The target was an antitoxin SocA-like Panacea domain-containing protein from Frankiaceae.

Target sequence: MDEHDRIVTESLLRDDLDVQPDEAKFAELLLLVAEELADDPYGGATKANKVLYFAEFAHVRETGLPITGVRYRKLERGPAPRHLRAIRDHLIDNGDAVLIKERVLGYEQHRLRPTRPARRELFSATELKAVQDAVNLLRGHTNADASERSHREPGWQLVNDGEDIPYVAALLPQHQPQPSPRMMDRLRQIGEEYARRERPAP

Starting nanobody, numbered sequentially along the chain: QVQLQESGGGLVQPGGSLRLSCAASGSNIIFLTMGWYRQPPGKQREWVATIGIFGRISYADSVKGRFAISRDNAKNTVYLQMNDLKPEDTAVYYCNAARLRRRSWGQGTQVTVSS

Folding the sequences together gives this model.
Amino acid sequence: MDEHDRIVTESLLRDDLDVQPDEAKFAELLLLVAEELADDPYGGATKANKVLYFAEFAHVRETGLPITGVRYRKLERGPAPRHLRAIRDHLIDNGDAVLIKERVLGYEQHRLRPTRPARRELFSATELKAVQDAVNLLRGHTNADASERSHREPGWQLVNDGEDIPYVAALLPQHQPQPSPRMMDRLRQIGEEYARRERPAP
Amino acid sequence: QVQLQESGGGLVQPGGSLRLSCAASGSNIIFLTMGWYRQPPGKQREWVATIGIFGRISYADSVKGRFAISRDNAKNTVYLQMNDLKPEDTAVYYCNAARLRRRSWGQGTQVTVSS
């Protein structure tokens, strides 16, 4: 059984490396999340990143698949999608969104405001549910509260700062106390390999 | 590529029970997130239940307490025990196998709950 679990985990980690991010779908997901956060006073980029993270990893947990497969990094303020700035800027350049600078409780935040509806037909019912559940999870919470919730996630705890959080972490049992040193090394290796790879398109 | 074959559907009266089976071939289910989905007449396919690679089980709210997903790794088979069936459970039931970047569907098995 321990050998069995090791074999399964190593196989999953190899598959995680080969997850191809769908950046066009991610751009649409970004618009969808921005729509859902429109009435949230804390609905700037920091909370949007958390909503995206929780939605993607919850979808893996519940269905075995991410929504877009975009990589998320462990940062001080919580998980954040790789290449977010480039994808966001592409939406703005195309006229699909504008970036609004706001002040909330003395802090500056940047809110993405769509200029067209998100194309919901690009998402399955389970994907839309995952987004709505993530939005509801964080509704009314401050950015500090949202960051603290992300720090409790198993994937957050498995990697070093600046490393990619593997989707495999959503599949692991929540009762596992600490990953083995070998598992931690392998998860770190995946994050490093992803960081080295060229990512011009999906 | 995994192939999935469902069986065990049929016609049943309200309050009755059925057990669906999903036999997998071409891959071992220990490497897969296995699930049941259903498509009611005229509606989109909806999620029913999932059993994860490491045994985590989740259910849709509409079936909690009535349905039970399980697997038999030796037989490479997943089951859905459906109890206290209601007319709204009428649907084609699909087995699903998923792993991070790909999924496979079975052909489906009809469940009809009618007086």
């Amino acid at each position: 059984m321990d050998e069995h679990d090791r074999i399964v985990t190593e196989s999953l980690l190899r598959d995680d490396l080969d997850v191809q991010p769908d950046e066009a779908k991610f751009a649409e997901l970004l618009l969808l999340v921005a729509e859902e956060l429109a009435d949230d006073p804390y609905g700037g980029a920091t909370k949007a990143n958390k909503v995206l993270y929780f939605a993607e990893f919850a979808h893996v947990r519940e269905t075995g698949l991410p929504i877009t497969g975009v990589r998320y990094r462990k940062l001080e303020r919580g998980p954040a999608p790789r290449h977010l700035r480039a994808i966001r800027d592409h939406l703005i350049d195309n006229g699909d969104a504008v970036l609004i600078k706001e002040r909330v409780l003395g802090y500056e935040q940047h809110r993405l405001r769509p200029t067209r509806p998100a194309r919901r037909e690009l998402f399955s019912a389970t994907e839309l549910k995952a987004v709505q559940d993530a939005v509801n999870l964080l509704r009314g919470h401050t950015n500090a509260d949202a960051s603290e919730r992300s720090h409790r996630e198993p994937g957050w705890q498995l990697v070093n700062d600046g490393e990619d959080i593997p989707y495999v972490a959503a599949l692991l049992p929540q009762h596992q106390p600490q990953p083995s040193p070998r598992m931690m090394d392998r998860l770190r290796q995946i994050g490093e390999e992803y960081a080295r790879r060229e990512r011009p398109a999906p | 590529q995994v192939q999935l074959q469902e069986s065990g559907g049929g016609l049943v009266q309200p309050g009755g029970s059925l057990r669906l089976s999903c036999a997998a071939s071409g891959s071992n289910i220990i490497f897969l997130t296995m699930g049941w989905y259903r498509q009611p007449p005229g509606k989109q396919r909806e999620w029913v239940a999932t059993i994860g690679i490491f045994g985590r089980i989740s259910y849709a709210d509409s079936v909690k307490g009535r349905f039970a997903i399980s697997r038999d790794n030796a037989k490479n088979t997943v089951y859905l025990q459906m109890n206290d069936l209601k007319p709204e459970d009428t649907a084609v039931y699909y087995c699903n196998a998923a792993r991070l970047r790909r999924r496979s569907w079975g052909q489906g098995t009809q469940v009809t709950v009618s007086s």

All structures and outcomes here were computational predictions, not measurements.

The first variant carried Leu100→Ile in the binder's CDR3. The leucine lay against the target's Leu12, Asp15 and Asp16 and formed a backbone hydrogen bond with Gly64. With isoleucine in place, the binder was predicted to roughly match the starting design, which was retained. Isoleucine touched Asp16 and Val168 and kept the hydrogen bond, whose independence from the side chain may explain the tolerance.

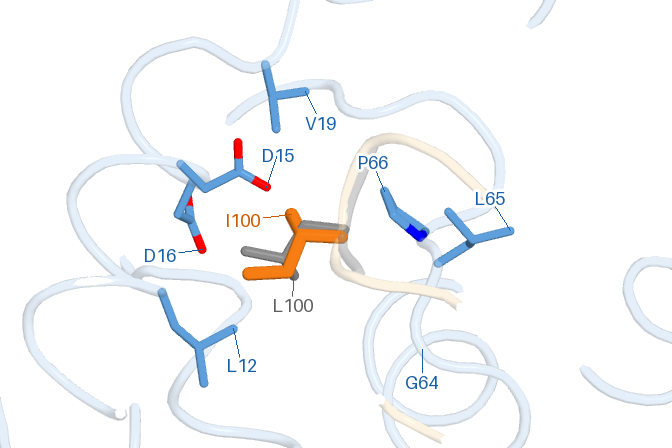
Leu100→Ile near target Leu12, Asp15, Asp16 and Gly64, with the old side chain gray, the new one orange and target residues blue. Dashes in these pictures mark polar contacts in a single prediction; some don't hold up in repeat predictions, and the text doesn't count them.

The next variant combined Thr33→Ser in CDR1 with Ala98→Arg in CDR3. The threonine touched target Thr63 and Gly64, and the alanine touched Gly64 and Leu65. The pair probably impaired binding severely, according to the prediction, and was dropped. No reliable complex emerged. Arginine may have crowded the target loop, or serine may have filled too little space.

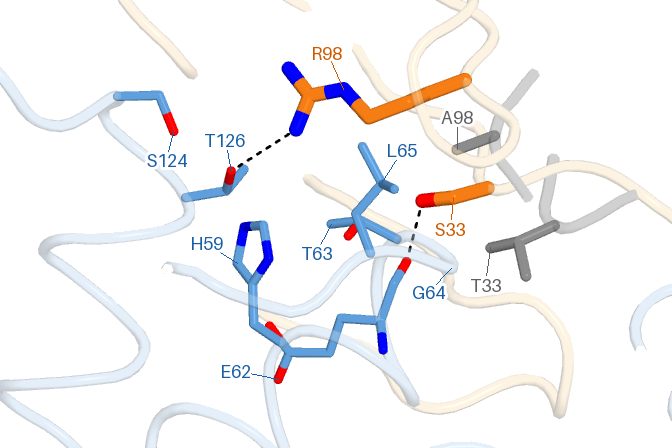
Thr33→Ser and Ala98→Arg near target Thr63, Gly64 and Leu65.

Arg103→Glu reversed the charge of a CDR3 residue resting on target Leu65. Once it was introduced, the nanobody became a tighter binder in the model, and the best design so far. Glutamate still touched Leu65, while the binder's Ile30 and Phe31 lost contact with target Val8 and Ile7, respectively. These contacts did not explain the gain.

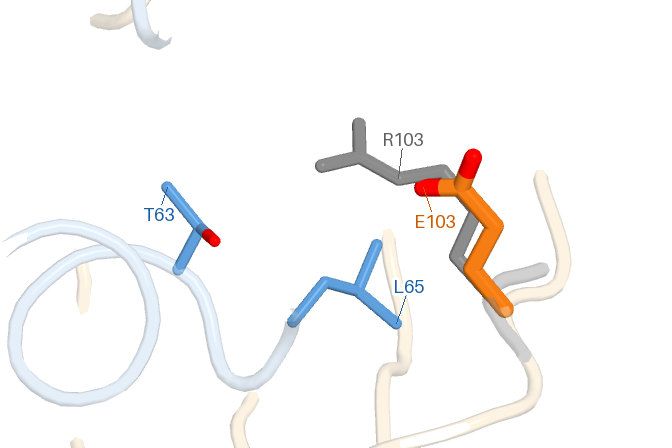
Arg103→Glu near target Thr63 and Leu65.

Thr33→Val replaced a hydroxyl with a methyl group where the binder met target Thr63 and Gly64. This seemed to leave predicted affinity higher, and the edit was carried forward. Valine kept both contacts. The binder's Phe31 regained target Ile7, although its Arg99 lost a hydrogen bond to the Ser11 backbone. A nonpolar group of similar size plausibly suited a site where the hydroxyl had no evident partner on the target.

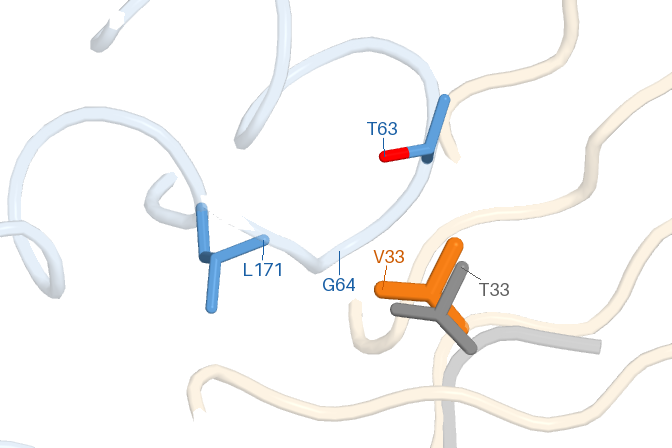
Thr33→Val near target Thr63, Gly64 and Leu171.

Val33→Gln was then paired with Ala98→Thr. The valine lay against target Thr63 and Gly64, and the alanine against Leu65. This binder was computed to bind far more weakly than the best design so far and was discarded. Glutamine formed hydrogen bonds to the backbone of target Val60 and Arg61, and threonine to that of Thr63. These bonds may not have repaid the cost of fitting larger, polar groups against the target.

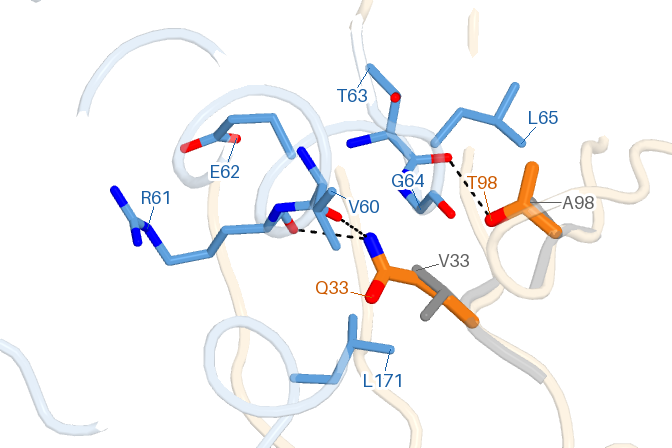
Val33→Gln and Ala98→Thr near target Val60, Arg61, Thr63 and Gly64, with the old binder superimposed on the new pose.

Arg99→Lys and Arg101→His came together in CDR3. Arg99 touched target Leu12, hydrogen-bonded to Ser11 and formed a salt bridge with Asp15, while Arg101 touched Asp18. The sequence containing both edits bound more tightly in the prediction and became the best design so far. Lysine preserved the hydrogen bond and salt bridge, and histidine lay against Asp15, Asp18 and Val19. The more compact side chains may have fitted this acidic patch better, though neither could be credited alone.

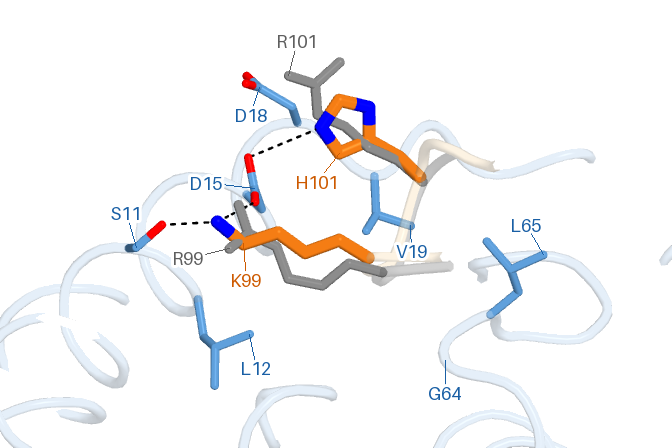
Arg99→Lys and Arg101→His near target Ser11, Asp15, Asp18 and Val19.

Another variant joined Thr50→Trp in CDR2 with His101→Tyr. The threonine hydrogen-bonded to the backbone of target Glu62, and the histidine touched Asp15, Asp18 and Val19. With these edits, the binder was predicted to fall far short of the best design so far, and neither was kept. Tyrosine retained the histidine's neighbors. Tryptophan reached Thr63 and Thr126 but lost the hydrogen bond, a possible cost alongside its bulk.

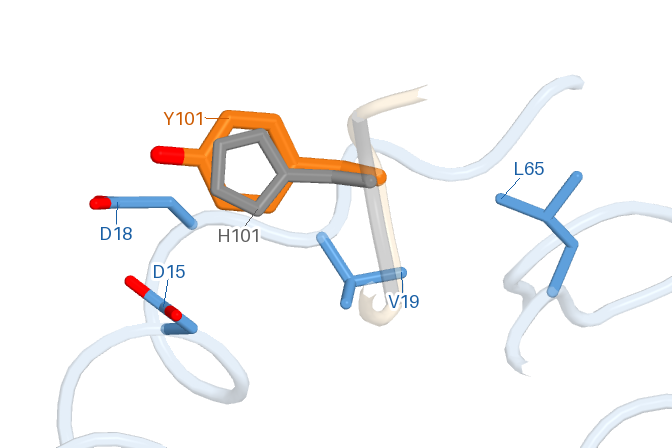
His101→Tyr near target Asp15, Asp18 and Val19.

Arg56→Asn altered a CDR2 residue that lay against the like-charged target Arg61 and by then formed a salt bridge with Glu62. The edit probably impaired binding, as modelled, so arginine stayed. Asparagine only grazed Arg61, the salt bridge vanished, and the binder's Ser58 lost its hydrogen bond to Glu62. The attraction to Glu62 had apparently outweighed any repulsion from Arg61.

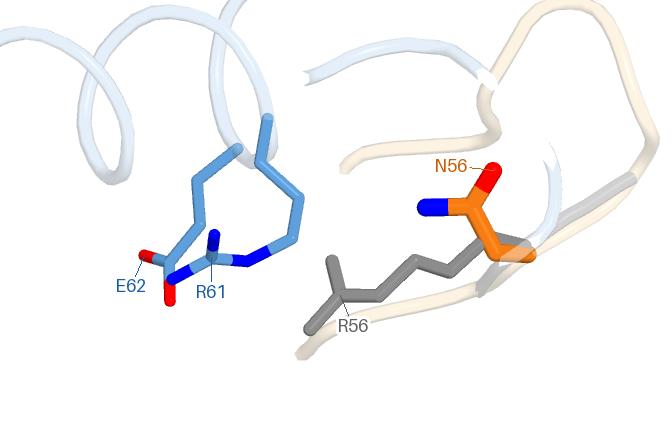
Arg56→Asn near target Arg61 and Glu62.

Phe31→Tyr added a hydroxyl to a CDR1 ring resting on Val8 and Ser11 of a target helix. Once it was introduced, the binder was predicted to be neither appreciably tighter nor weaker, and phenylalanine was retained. Tyrosine touched the same residues, although the binder's Phe54 lost target Val8. The shared ring presumably did the work.

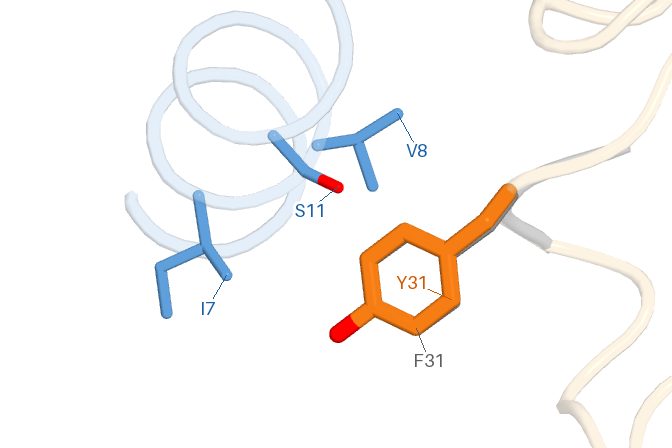
Phe31→Tyr near target Ile7, Val8 and Ser11.

Lys99→Arg was combined with His101→Tyr. The lysine engaged target Ser11, Leu12 and Asp15, and the histidine touched Asp15, Asp18 and Val19. The pair seemed to leave computed affinity lower and was set aside. Both replacements kept the same contacts, which therefore offered no explanation. Tyr101 had now appeared in two weaker predictions, but never as the sole edit.

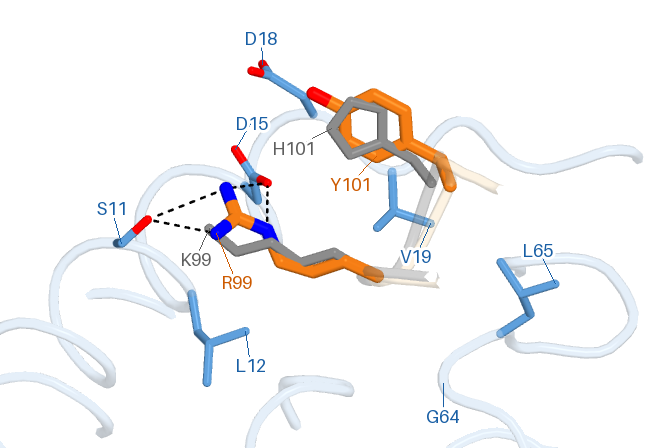
Lys99→Arg and His101→Tyr near target Ser11, Asp15, Asp18 and Val19.

Arg56→Ile and Ser58→Asp changed two CDR2 residues that held target Glu62, by a salt bridge and a hydrogen bond respectively. This binder was predicted to bind far more weakly than the best design so far and was not pursued. Its position on the target was uncertain. Isoleucine could not form the salt bridge, and aspartate would be expected to repel Glu62, so either might have contributed.

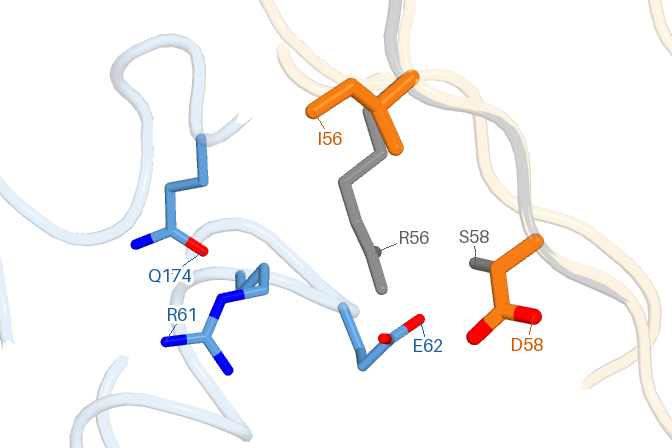
Arg56→Ile and Ser58→Asp near target Arg61 and Glu62, with the variant superimposed on the earlier pose.

Ile53→Pro accompanied Ser58→Arg, both in CDR2. The isoleucine rested on target Leu12, and the serine hydrogen-bonded to Glu62. The sequence containing them bound far more loosely in the model and was discarded. There was no dependable structure to interpret. Proline may have distorted the loop, or arginine may have been too large despite its complementary charge.

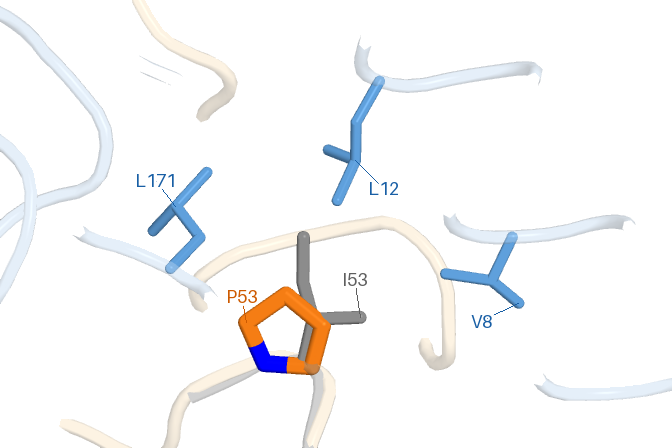
Ile53→Pro near target Val8, Leu12 and Leu171, with the variant superimposed on the earlier pose.

Arg56→Asp reversed the charge of the residue touching target Arg61 and Glu62. With it in place, the binder was predicted to underperform the best design so far by a wide margin, and arginine stayed. No trustworthy binding geometry was found. Aspartate might in principle have paired with Arg61, but the result suggested that the charge of Glu62 mattered more.

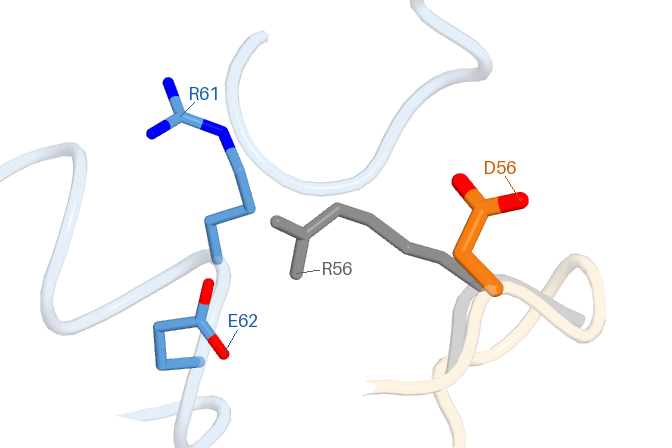
Arg56→Asp near target Arg61 and Glu62, with the variant superimposed on the earlier pose.

Arg56→Tyr put an aromatic ring at the same site beside target Arg61 and Glu62. By the prediction, it probably impaired binding greatly, and it was dropped. Tyrosine still lay against Arg61 but made no salt bridge. Together with the other replacements, this implied that the position needed a long, positive side chain able to reach Glu62.

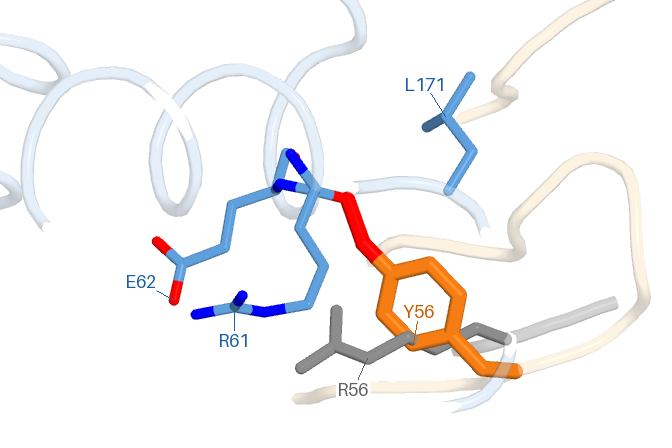
Arg56→Tyr near target Arg61, Glu62 and Leu171.

Asn28→Ser in CDR1 was paired with Ile53→Val in CDR2. The asparagine had no stable target contact, while the isoleucine touched target Leu12. Once both were introduced, the nanobody became a tighter binder in the prediction, and both were kept. Serine also lacked a stable contact, but valine touched Val8 as well as Leu12. Target Leu171 gained contact with the binder's Val33 and lost it with Leu100. The smaller valine may have seated better against the helix, although an indirect effect of serine remained possible.

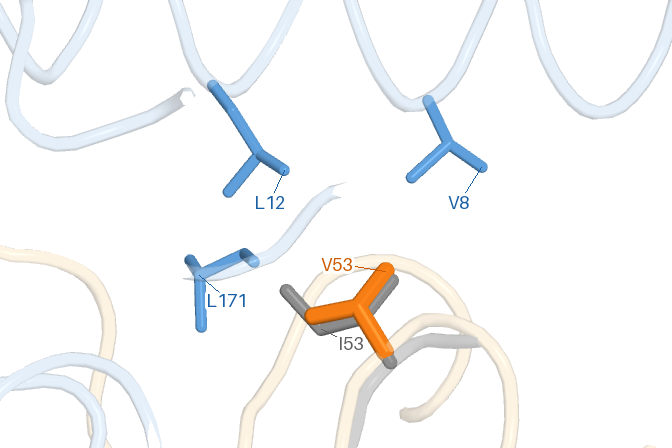
Ile53→Val near target Val8, Leu12 and Leu171.

This variant was the best overall, with a confidently modelled interface and far stronger predicted binding than the starting design. It carried Asn28→Ser, Thr33→Val, Ile53→Val, Arg99→Lys, Arg101→His and Arg103→Glu.

Final sequence: QVQLQESGGGLVQPGGSLRLSCAASGSSIIFLVMGWYRQPPGKQREWVATIGVFGRISYADSVKGRFAISRDNAKNTVYLQMNDLKPEDTAVYYCNAAKLHRESWGQGTQVTVSS

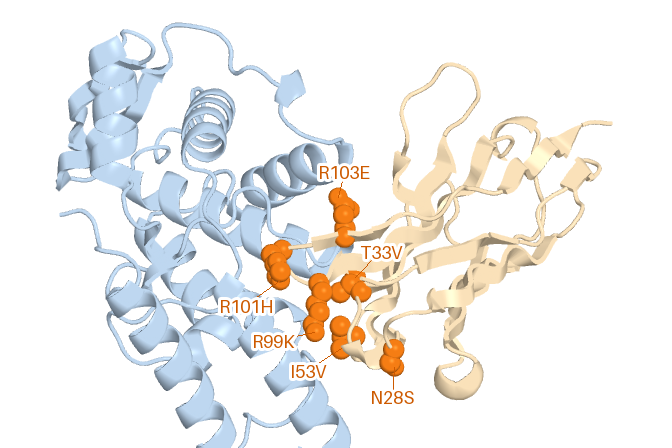
The whole final complex, with the target pale blue, the binder pale orange and side chains differing from the start as orange spheres.

The predictions favored nonpolar cover for the target helix bearing Val8 and Leu12, supplied by the binder's Ile30, Phe31, Val53 and Phe54, with Phe54 also reaching target Leu171 to Pro173. Near target Gly64, they favored the binder's small Val33 and Ala98, and Leu100 with its backbone hydrogen bond. Tyrosine at binder position 31 and isoleucine at 100 were tolerated, and glutamate was preferred to arginine at 103.

The target's acidic residues called for specific partners. Glu62 was held by the binder's Arg56, supported by hydrogen bonds from the small Thr50 and Ser58. Asp15 formed salt bridges with the binder's Lys99 and Arg102 and a hydrogen bond with His101. The clearest thing to avoid was replacing Arg56 with a neutral or acidic residue. On the less certain evidence of paired edits, the predictions also disfavored polar residues at binder position 33, larger ones at 50, 58 and 98, proline at 53 and tyrosine at 101.